The target was nucleoside 2-deoxyribosyltransferase.

Target sequence: MKIFKIYVCSPYSVFKDDKKKAREVAIKALAEANEYFNGDEKYELFSPVLNNSAYRNLSYPEVMAICLKQLDSCGAIFVPSEKTCDPDITQNSKGILMEMNHALINGYAIYDPGALFGAIEI

Starting antibody Fv, with VH and VL each numbered sequentially: VH: EVQLVQSGAEVKKPGSSVKVSCKASGGKTDLLALSWVRQAPGQGLEWMGAIVPFDGETNYAQKFQGRVTITADESTSTAYMELSSLRSEDTAVYYCARLSLRNNAIEYWGQGTLVTVSS VL: NFMLTQPHSVSESPGKTVTISCTRSSGDIWLNSVQWYQQRPGSAPTTVIYEDNKRASGVPDRFSGSIDSSSNSASLTISGLKTEDEADYYCQSNNNEKKQRVFGGGTKLTVL

The predicted pose of the binder on its target:
Amino acid sequence: MKIFKIYVCSPYSVFKDDKKKAREVAIKALAEANEYFNGDEKYELFSPVLNNSAYRNLSYPEVMAICLKQLDSCGAIFVPSEKTCDPDITQNSKGILMEMNHALINGYAIYDPGALFGAIEI
Amino acid sequence: EVQLVQSGAEVKKPGSSVKVSCKASGGKTDLLALSWVRQAPGQGLEWMGAIVPFDGETNYAQKFQGRVTITADESTSTAYMELSSLRSEDTAVYYCARLSLRNNAIEYWGQGTLVTVSS
Amino acid sequence: NFMLTQPHSVSESPGKTVTISCTRSSGDIWLNSVQWYQQRPGSAPTTVIYEDNKRASGVPDRFSGSIDSSSNSASLTISGLKTEDEADYYCQSNNNEKKQRVFGGGTKLTVL
């Protein structure tokens, strides 16, 4: 069975040093993505916030470089909606903006159920 | 309404370069990524590359790697595509196109710029 | 890199239904969204279908898109065919591994 890896982004730097809040929101983002994909096991969900939280000795740019490489290995990104947290927080996250721009330029699949990015009405 | 307005038609000699501009105007602010697509006479569409003007990240089609340079000027909402070492087979209409994150598709197309390469 | 193969031309009478196929040569077609673009002679393309089956703004509901995983293909279906639908149609999708955007070869639709 072919497994599709989904990079589930969530806000991190906006919570400053509140790592517990960032992890809590990342868990909520994974739950939202799991519901969105109906728990289908062909989708493997990946949280950069949860996976990379142990990198204590890396700067923000260094962690972001790792995250973007992980996004490349997934080839798909999921942006959590208001179900996970305040959409203003998500829309203004520098990390999420970088991840979204990287997905767009490389043509990766983008799942944005809350329409938080590119919200010009069609 | 977003509009993409491109520079005018050009006639070039083989071996030279061309730089086509694409200015975005109108509409609400959103994430802006611009793609360049060309179409030779009587032929299909061919993707050339793209840029995210915010951080200057680029992605080029393998066929054009080394000959194409895509740049942007955020202050003027203008992107540029430069194609070097022109050959007669580069004669085409060159389109800029705005990509949309929401629908992962081309949202708006420029009017096209005819570039003719002949001696 | 993969190819998207479309028939060179299709034709049908007004009022009828036409389907234009788009077959992906390698990698699973459903992994990346498929877009469809319409181009009338002398004009820039316009988007008609995005994300496999979603219509762009202003596109009539007689245009529809679908994916068939078993044949590794996408289809654009136009019902109630009108003479104004006469155009070239291009499918488009992406190669994640190569970070490339790929267009199909195009299909000329003639409405007889």
């Amino acid at each position: 069975m072919k497994i599709f890896k989904i990079y589930v982004c969530s806000p991190y730097s906006v919570f400053k040093d509140d790592k517990k809040k960032a992890r809590e929101v990342a868990i909520k983002a994974l739950a939202e993505a799991n519901e969105y994909f109906n728990g289908d096991e062909k989708y493997e969900l990946f949280s950069p916030v949860l996976n990379n939280s142990a990198y204590r000795n890396l700067s923000y740019p260094e962690v972001m470089a790792i995250c973007l490489k992980q996004l490349d290995s997934c080839g798909a990104i999921f942006v959590p909606s208001e179900k996970t947290c305040d959409p203003d927080i998500t829309q203004n996250s520098k990390g999420i903006l970088m991840e979204m721009n990287h997905a767009l330029i490389n043509g990766y699949a983008i799942y944005d159920p809350g329409a938080l990015f590119g919200a010009i009405e069609i | 309404e977003v509009q993409l307005v491109q520079s005018g038609a050009e006639v070039k000699k083989p071996g030279s370069s061309v730089k086509v501009s694409c200015k975005a105007s109108g509409g609400k602010t959103d994430l802006l990524a611009l793609s360049w697509v060309r179409q030779a006479p009587g032929q299909g569409l061919e993707w050339m590359g793209a840029i995210v003007p915010f951080d200057g990240e680029t992605n080029y089609a393998q066929k054009f790697q080394g000959r194409v340079t895509i740049t942007a000027d955020e202050s003027t909402s203008t992107a540029y595509m430069e194609l070097s070492s022109l050959r007669s087979e580069d004669t085409a209409v060159y389109y800029c196109a705005r990509l949309s994150l929401r629908n992962n598709a081309i949202e708006y197309w420029g009017q096209g710029t005819l570039v003719t390469v002949s001696s | 890199n993969f190819m998207l193969t479309q028939p060179h031309s299709v034709s049908e009478s007004p009022g009828k239904t036409v389907t234009i196929s788009c077959t992906r040569s390698s990698g699973d077609i459903w992994l990346n969204s498929v877009q469809w673009y319409q181009q009338r002679p002398g004009s820039a393309p316009t988007t008609v279908i995005y994300e496999d089956n979603k219509r762009a703004s202003g596109v009539p509901d007689r245009f529809s898109g679908s994916i068939d995983s078993s044949s590794n293909s996408a289809s654009l279906t136009i019902s109630g065919l009108k003479t104004e639908d006469e155009a070239d149609y291009y499918c488009q999708s992406n190669n994640n591994e190569k970070k490339q955007r790929v267009f199909g070869g195009g299909t000329k639709l003639t409405v007889l």

Every structure and every effect on binding described here was computed, so each is a plausible guess and not a measurement.

Round 1 made VH N59F, replacing an asparagine that hydrogen-bonded to the backbone of target I105. With this mutation, recognition of the target was predicted to deteriorate sharply. The variant could not be placed reliably on the target. Phenylalanine cannot form that hydrogen bond, and its ring may also have been too large for the site.

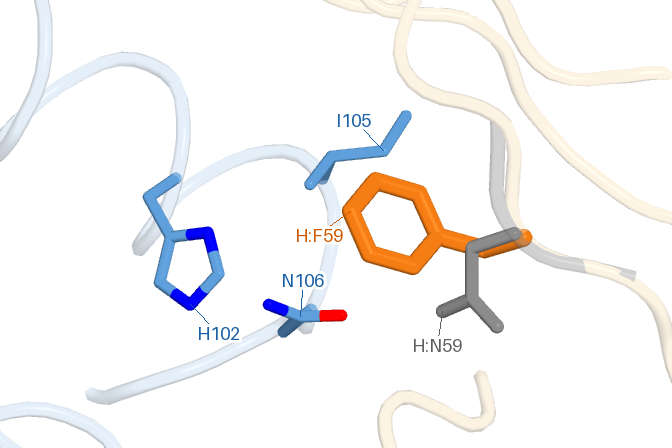
VH N59F overlaid on the earlier pose near target H102, I105 and N106, with the old side chain gray, the new one orange and target residues blue. Here and below, any dashes link polar atoms that lie close in one sampled model; the text goes by what most predictions agree on, which may be fewer bonds.

Round 2 returned to the starting design for VL K99R. The lysine formed a salt bridge with target D72 and rested against N106. For the binder carrying this mutation, the modelled association was favored, making it the running best. The arginine gave up the salt bridge in this pose but both packed against and hydrogen-bonded to target N106. Elsewhere, VH E57 gained a hydrogen bond to target N106, and VH Y108 one to the backbone of target E121. Arginine's longer reach and broad hydrogen-bonding tip probably suited this polar patch.

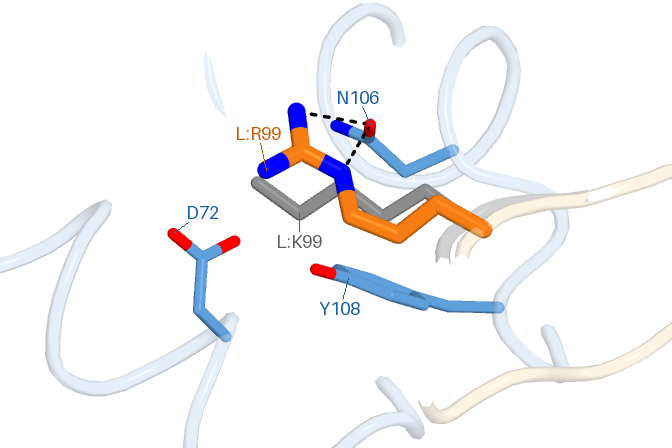
VL K99R with target D72, N106 and Y108.

Round 3 combined VH D30E+L99Y with VL Y50R+S57D. The backbone of VH D30 hydrogen-bonded to target N101, VH L99 lay against target L104, and VL Y50 packed against target I122, which VL S57 grazed. Under these mutations, predicted binding was worse. VH Y99 still met target L104, but the other new residues made no lasting contact, and further contacts with target N106, E121 and I122 disappeared. Uncovering the nonpolar I122 may have hurt, though no single mutation could be blamed.

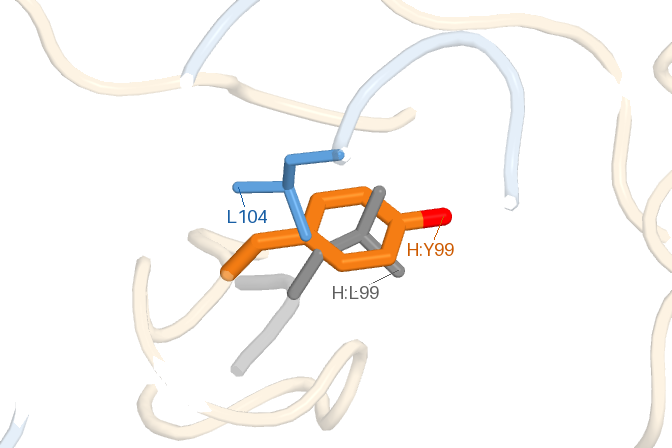
VH L99Y with target L104.

Round 4 made VH E57D, shortening a glutamate that hydrogen-bonded to target H102 and N106 and packed against H102 and I105. Once this was done, recognition was expected to deteriorate greatly. The aspartate only brushed target H102 and I105. Contacts with target G75, E121 and I122 also went, although VL R99 gained a salt bridge to target D72. In this background, the shorter side chain apparently could not reach its partners, and nothing made up for it.

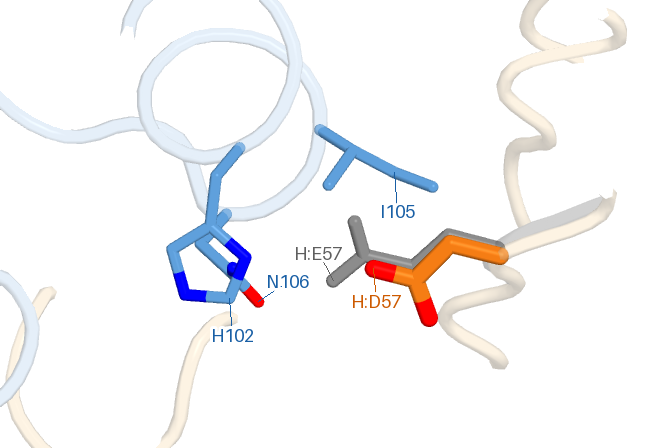
VH E57D with target H102, I105 and N106.

Round 5 made VH L31T, at a leucine that lay against target L97 and F117. The computed association was on par with the running best, which was retained. The threonine merely grazed target N101, while VL R99 traded its hydrogen bond with target N106 for one with Y108 and a salt bridge with D72. Either the leucine's packing mattered little or this rearrangement offset its loss.

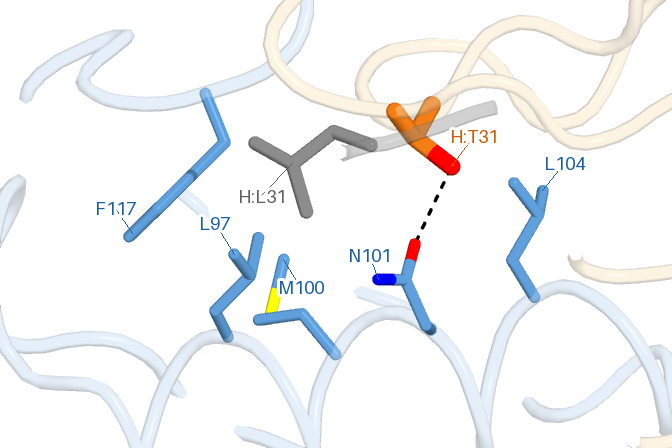
VH L31T with target L97, M100, N101, L104 and F117.

Round 6 combined VH D30E+L31T+E57D with VL S33P. On the target, VH D30 had contacted N101, VH L31 had met L97 and F117, and VH E57 had engaged H102, I105 and N106; VL S33 had no stable partner. Under this combination, modelled binding was better, and all four mutations entered the running best. VL P33 packed against target A109, whereas VH E30 and T31 held no contact and VH D57 just skimmed target I105.

Proline may have added nonpolar contact and stiffened its loop, but it was not tested alone. VH E57D, predicted to be very harmful by itself, was tolerated here, so a mutation's cost evidently could depend on its company.

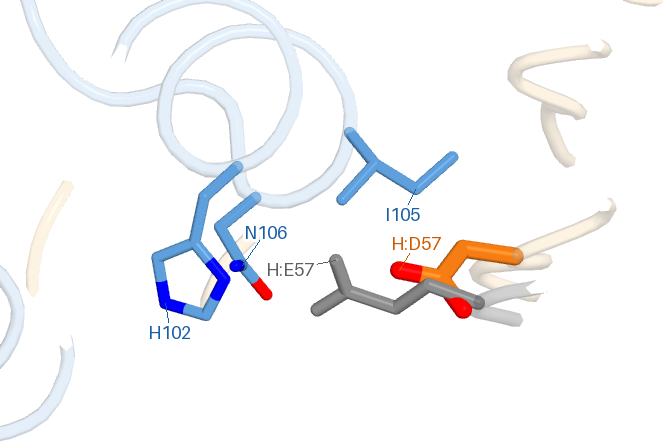
VH E57D, as part of the combination, with target H102, I105 and N106.

Round 7 made VL N96S, where the asparagine hydrogen-bonded to the backbone of target G75. With serine there, recognition was predicted to deteriorate. Yet the serine bonded to the backbones of target G75 and G107 and packed against Y108, so the contacts did not explain the result.

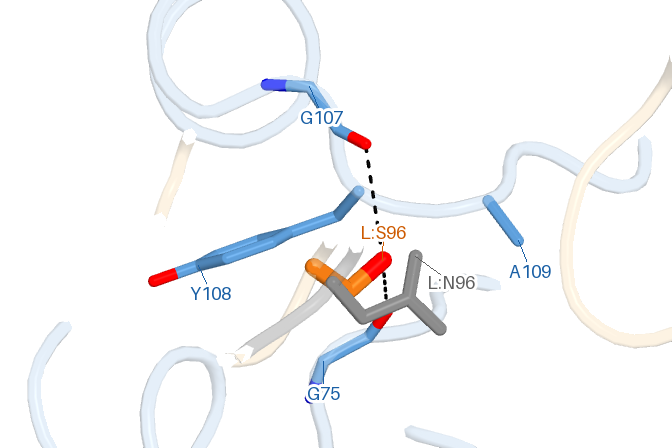
VL N96S with target G75, G107, Y108 and A109.

Round 8 made VL N94H. The asparagine sat against target G107 and hydrogen-bonded to its backbone. For this variant, the computed association was strongly disfavored relative to the running best. No dependable binding arrangement emerged. Glycine allows a very close approach, and there was probably no room for a histidine ring.

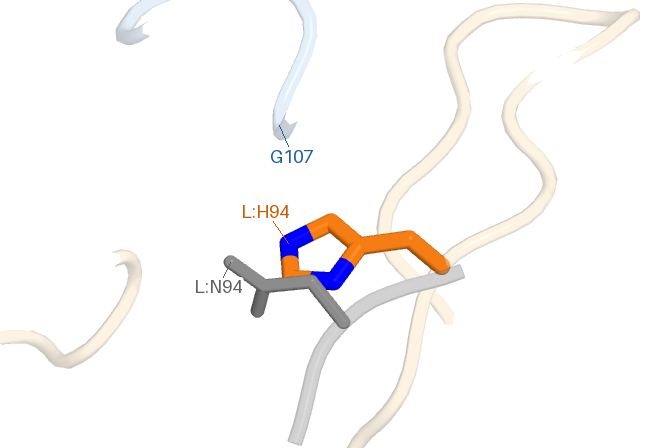
VL N94H with target G107.

Round 9 made VH N104G, at an asparagine that packed against target L104 and G107 and hydrogen-bonded to the backbone of target Y108. Under this mutation, predicted binding was better, and the variant became the running best. The glycine hardly touched target L104, but the binder shifted. VH R102 gained a salt bridge with target D112, VH N103 packed against target I110, and VH A105 met target I120. Meanwhile, VL N94 and R101 lost their hydrogen bonds to the target backbone. Glycine's small size and flexibility likely let CDR-H3 settle where neighboring residues fitted better.

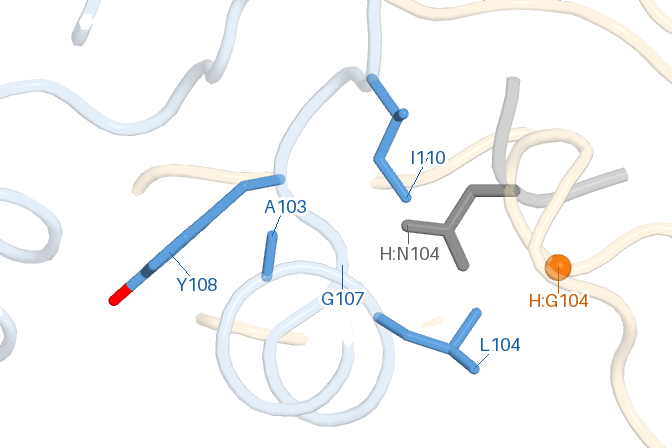
VH N104G with target A103, L104, G107, Y108 and I110.

Round 10 combined VH P53I+N103T+I106M with VL A56P. VH P53 had no regular partner, VH N103 packed against target I110 and bonded to its backbone, VH I106 grazed target I120, and VL A56 rested on target I122. With these changes, recognition was expected to deteriorate. VL P56 kept its contact, but none of the new VH residues held onto the target. VH R102 lost its salt bridge with target D112, and packing against target A119 and I120 was lost too. Such losses plausibly outweighed gains at target N101, G107 and A115, though the mutations' effects could not be separated.

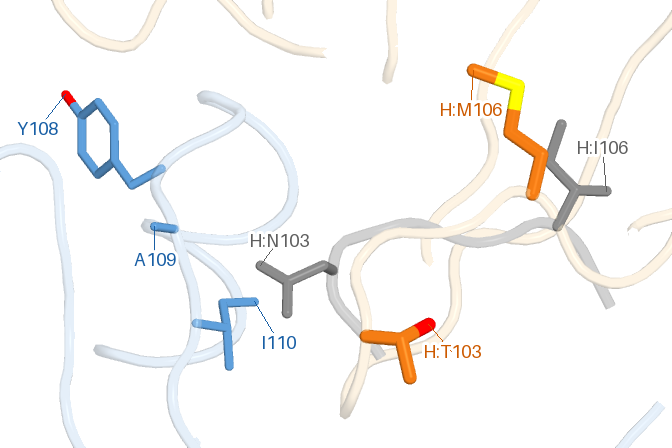
VH N103T+I106M with target Y108, A109 and I110.

Round 11 made VH K28N, at a lysine with no persistent target contact. The variant's modelled association was level with the running best, and the mutation was not kept. The asparagine also stayed clear of the target, which probably explained the indifference, although a backbone hydrogen bond appeared between VL S57 and target I122.

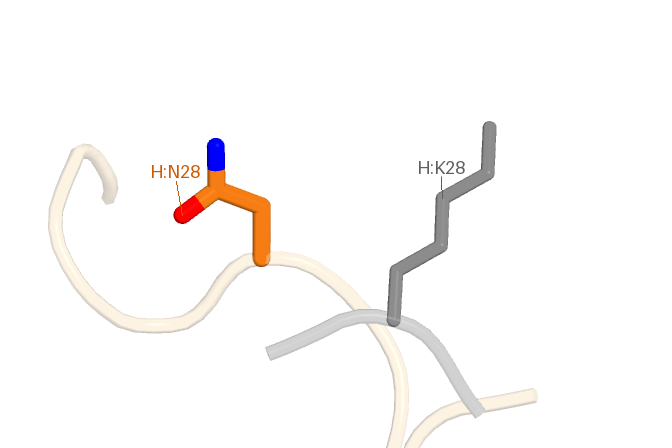
VH K28N, with the old binder overlaid on the new pose and no target residue near enough to draw.

Round 12 made VH L99K, replacing the leucine that packed against target L104. Under this mutation, computed binding was far worse. The binder found no convincing position on the target, probably because burying a charge against a nonpolar side chain is costly.

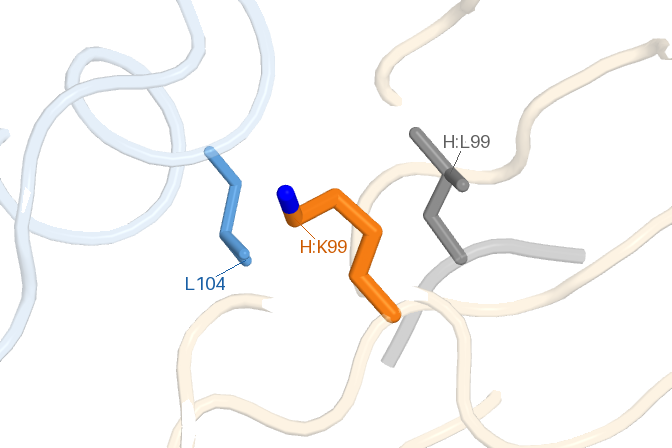
VH L99K with target L104.

Round 13 made VL R99F. By then, the arginine formed a salt bridge with target D72, packed against N106 and hydrogen-bonded to target Y108. With phenylalanine in its place, recognition was predicted to deteriorate. The ring lay against target N106 and Y108, while other VL contacts moved from target I122 toward I120. Packing alone apparently could not replace arginine's polar interactions.

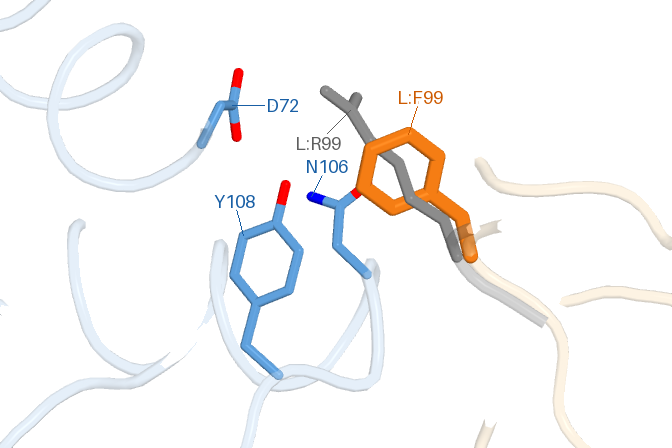
VL R99F with target D72, N106 and Y108.

Round 14 made VH E107P, at a glutamate that only skimmed target A119 and I120. For the binder carrying it, the predicted association was favored over the running best, and the mutation was kept. The proline packed against target E121 and I122. VH R98 gained a salt bridge with target E121, VH R102 bonded to the backbone of target F117, and VL Y50 moved from target I120 to I122, while VH A33 and A105 lost their packing. Proline may have steadied the loop, and removing a negative charge may have let target E121 approach.

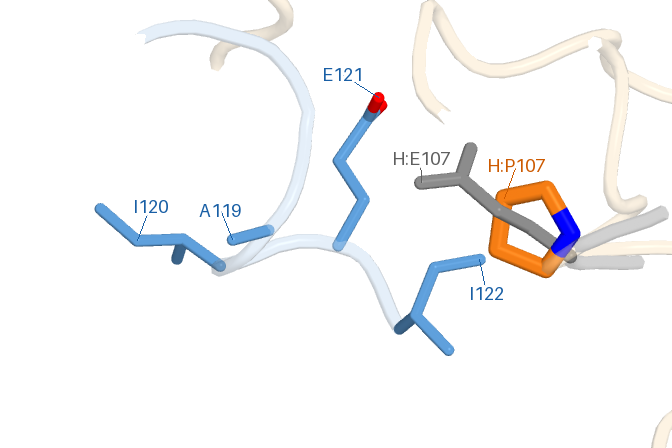
VH E107P with target A119, I120, E121 and I122.

This design was the best overall, carrying VH D30E+L31T+E57D+N104G+E107P and VL S33P+K99R. It was predicted to bind far better than the start, with a confidently modelled interface.

Final sequence: VH: EVQLVQSGAEVKKPGSSVKVSCKASGGKTETLALSWVRQAPGQGLEWMGAIVPFDGDTNYAQKFQGRVTITADESTSTAYMELSSLRSEDTAVYYCARLSLRNGAIPYWGQGTLVTVSS VL: NFMLTQPHSVSESPGKTVTISCTRSSGDIWLNPVQWYQQRPGSAPTTVIYEDNKRASGVPDRFSGSIDSSSNSASLTISGLKTEDEADYYCQSNNNEKRQRVFGGGTKLTVL

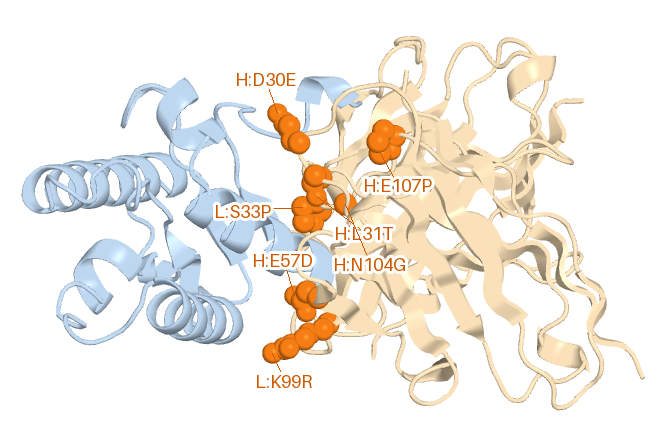
The whole final complex, with the target pale blue, the binder pale orange and side chains that differ from the start as orange spheres.

Taken together, the predictions favored nonpolar side chains over the target helix bearing M100, L104 and I105, supplied by VH A50, V52, L99 and L101. VL W30 and L31 similarly covered target F4. Close to the target backbone they favored compact asparagines: VH N59 at target I105, VH N103 at target I110, and VL N94 and N96 at target G107 and Y108. Around this core, complementary charges paired VH R98 with target E121, VH R102 with target D112, VL E97 with target K2, and VL R99 with target D72. In CDR-H3 they preferred glycine at VH 104 and proline at VH 107, the latter joining VL Y50 and S57 against the target's terminal I122.

The changes to avoid, by these predictions, were bulky rings at VH 59 or VL 94, a positive charge at VH 99, serine at VL 96, a nonpolar ring at VL 99, and shortening VH E57 on its own.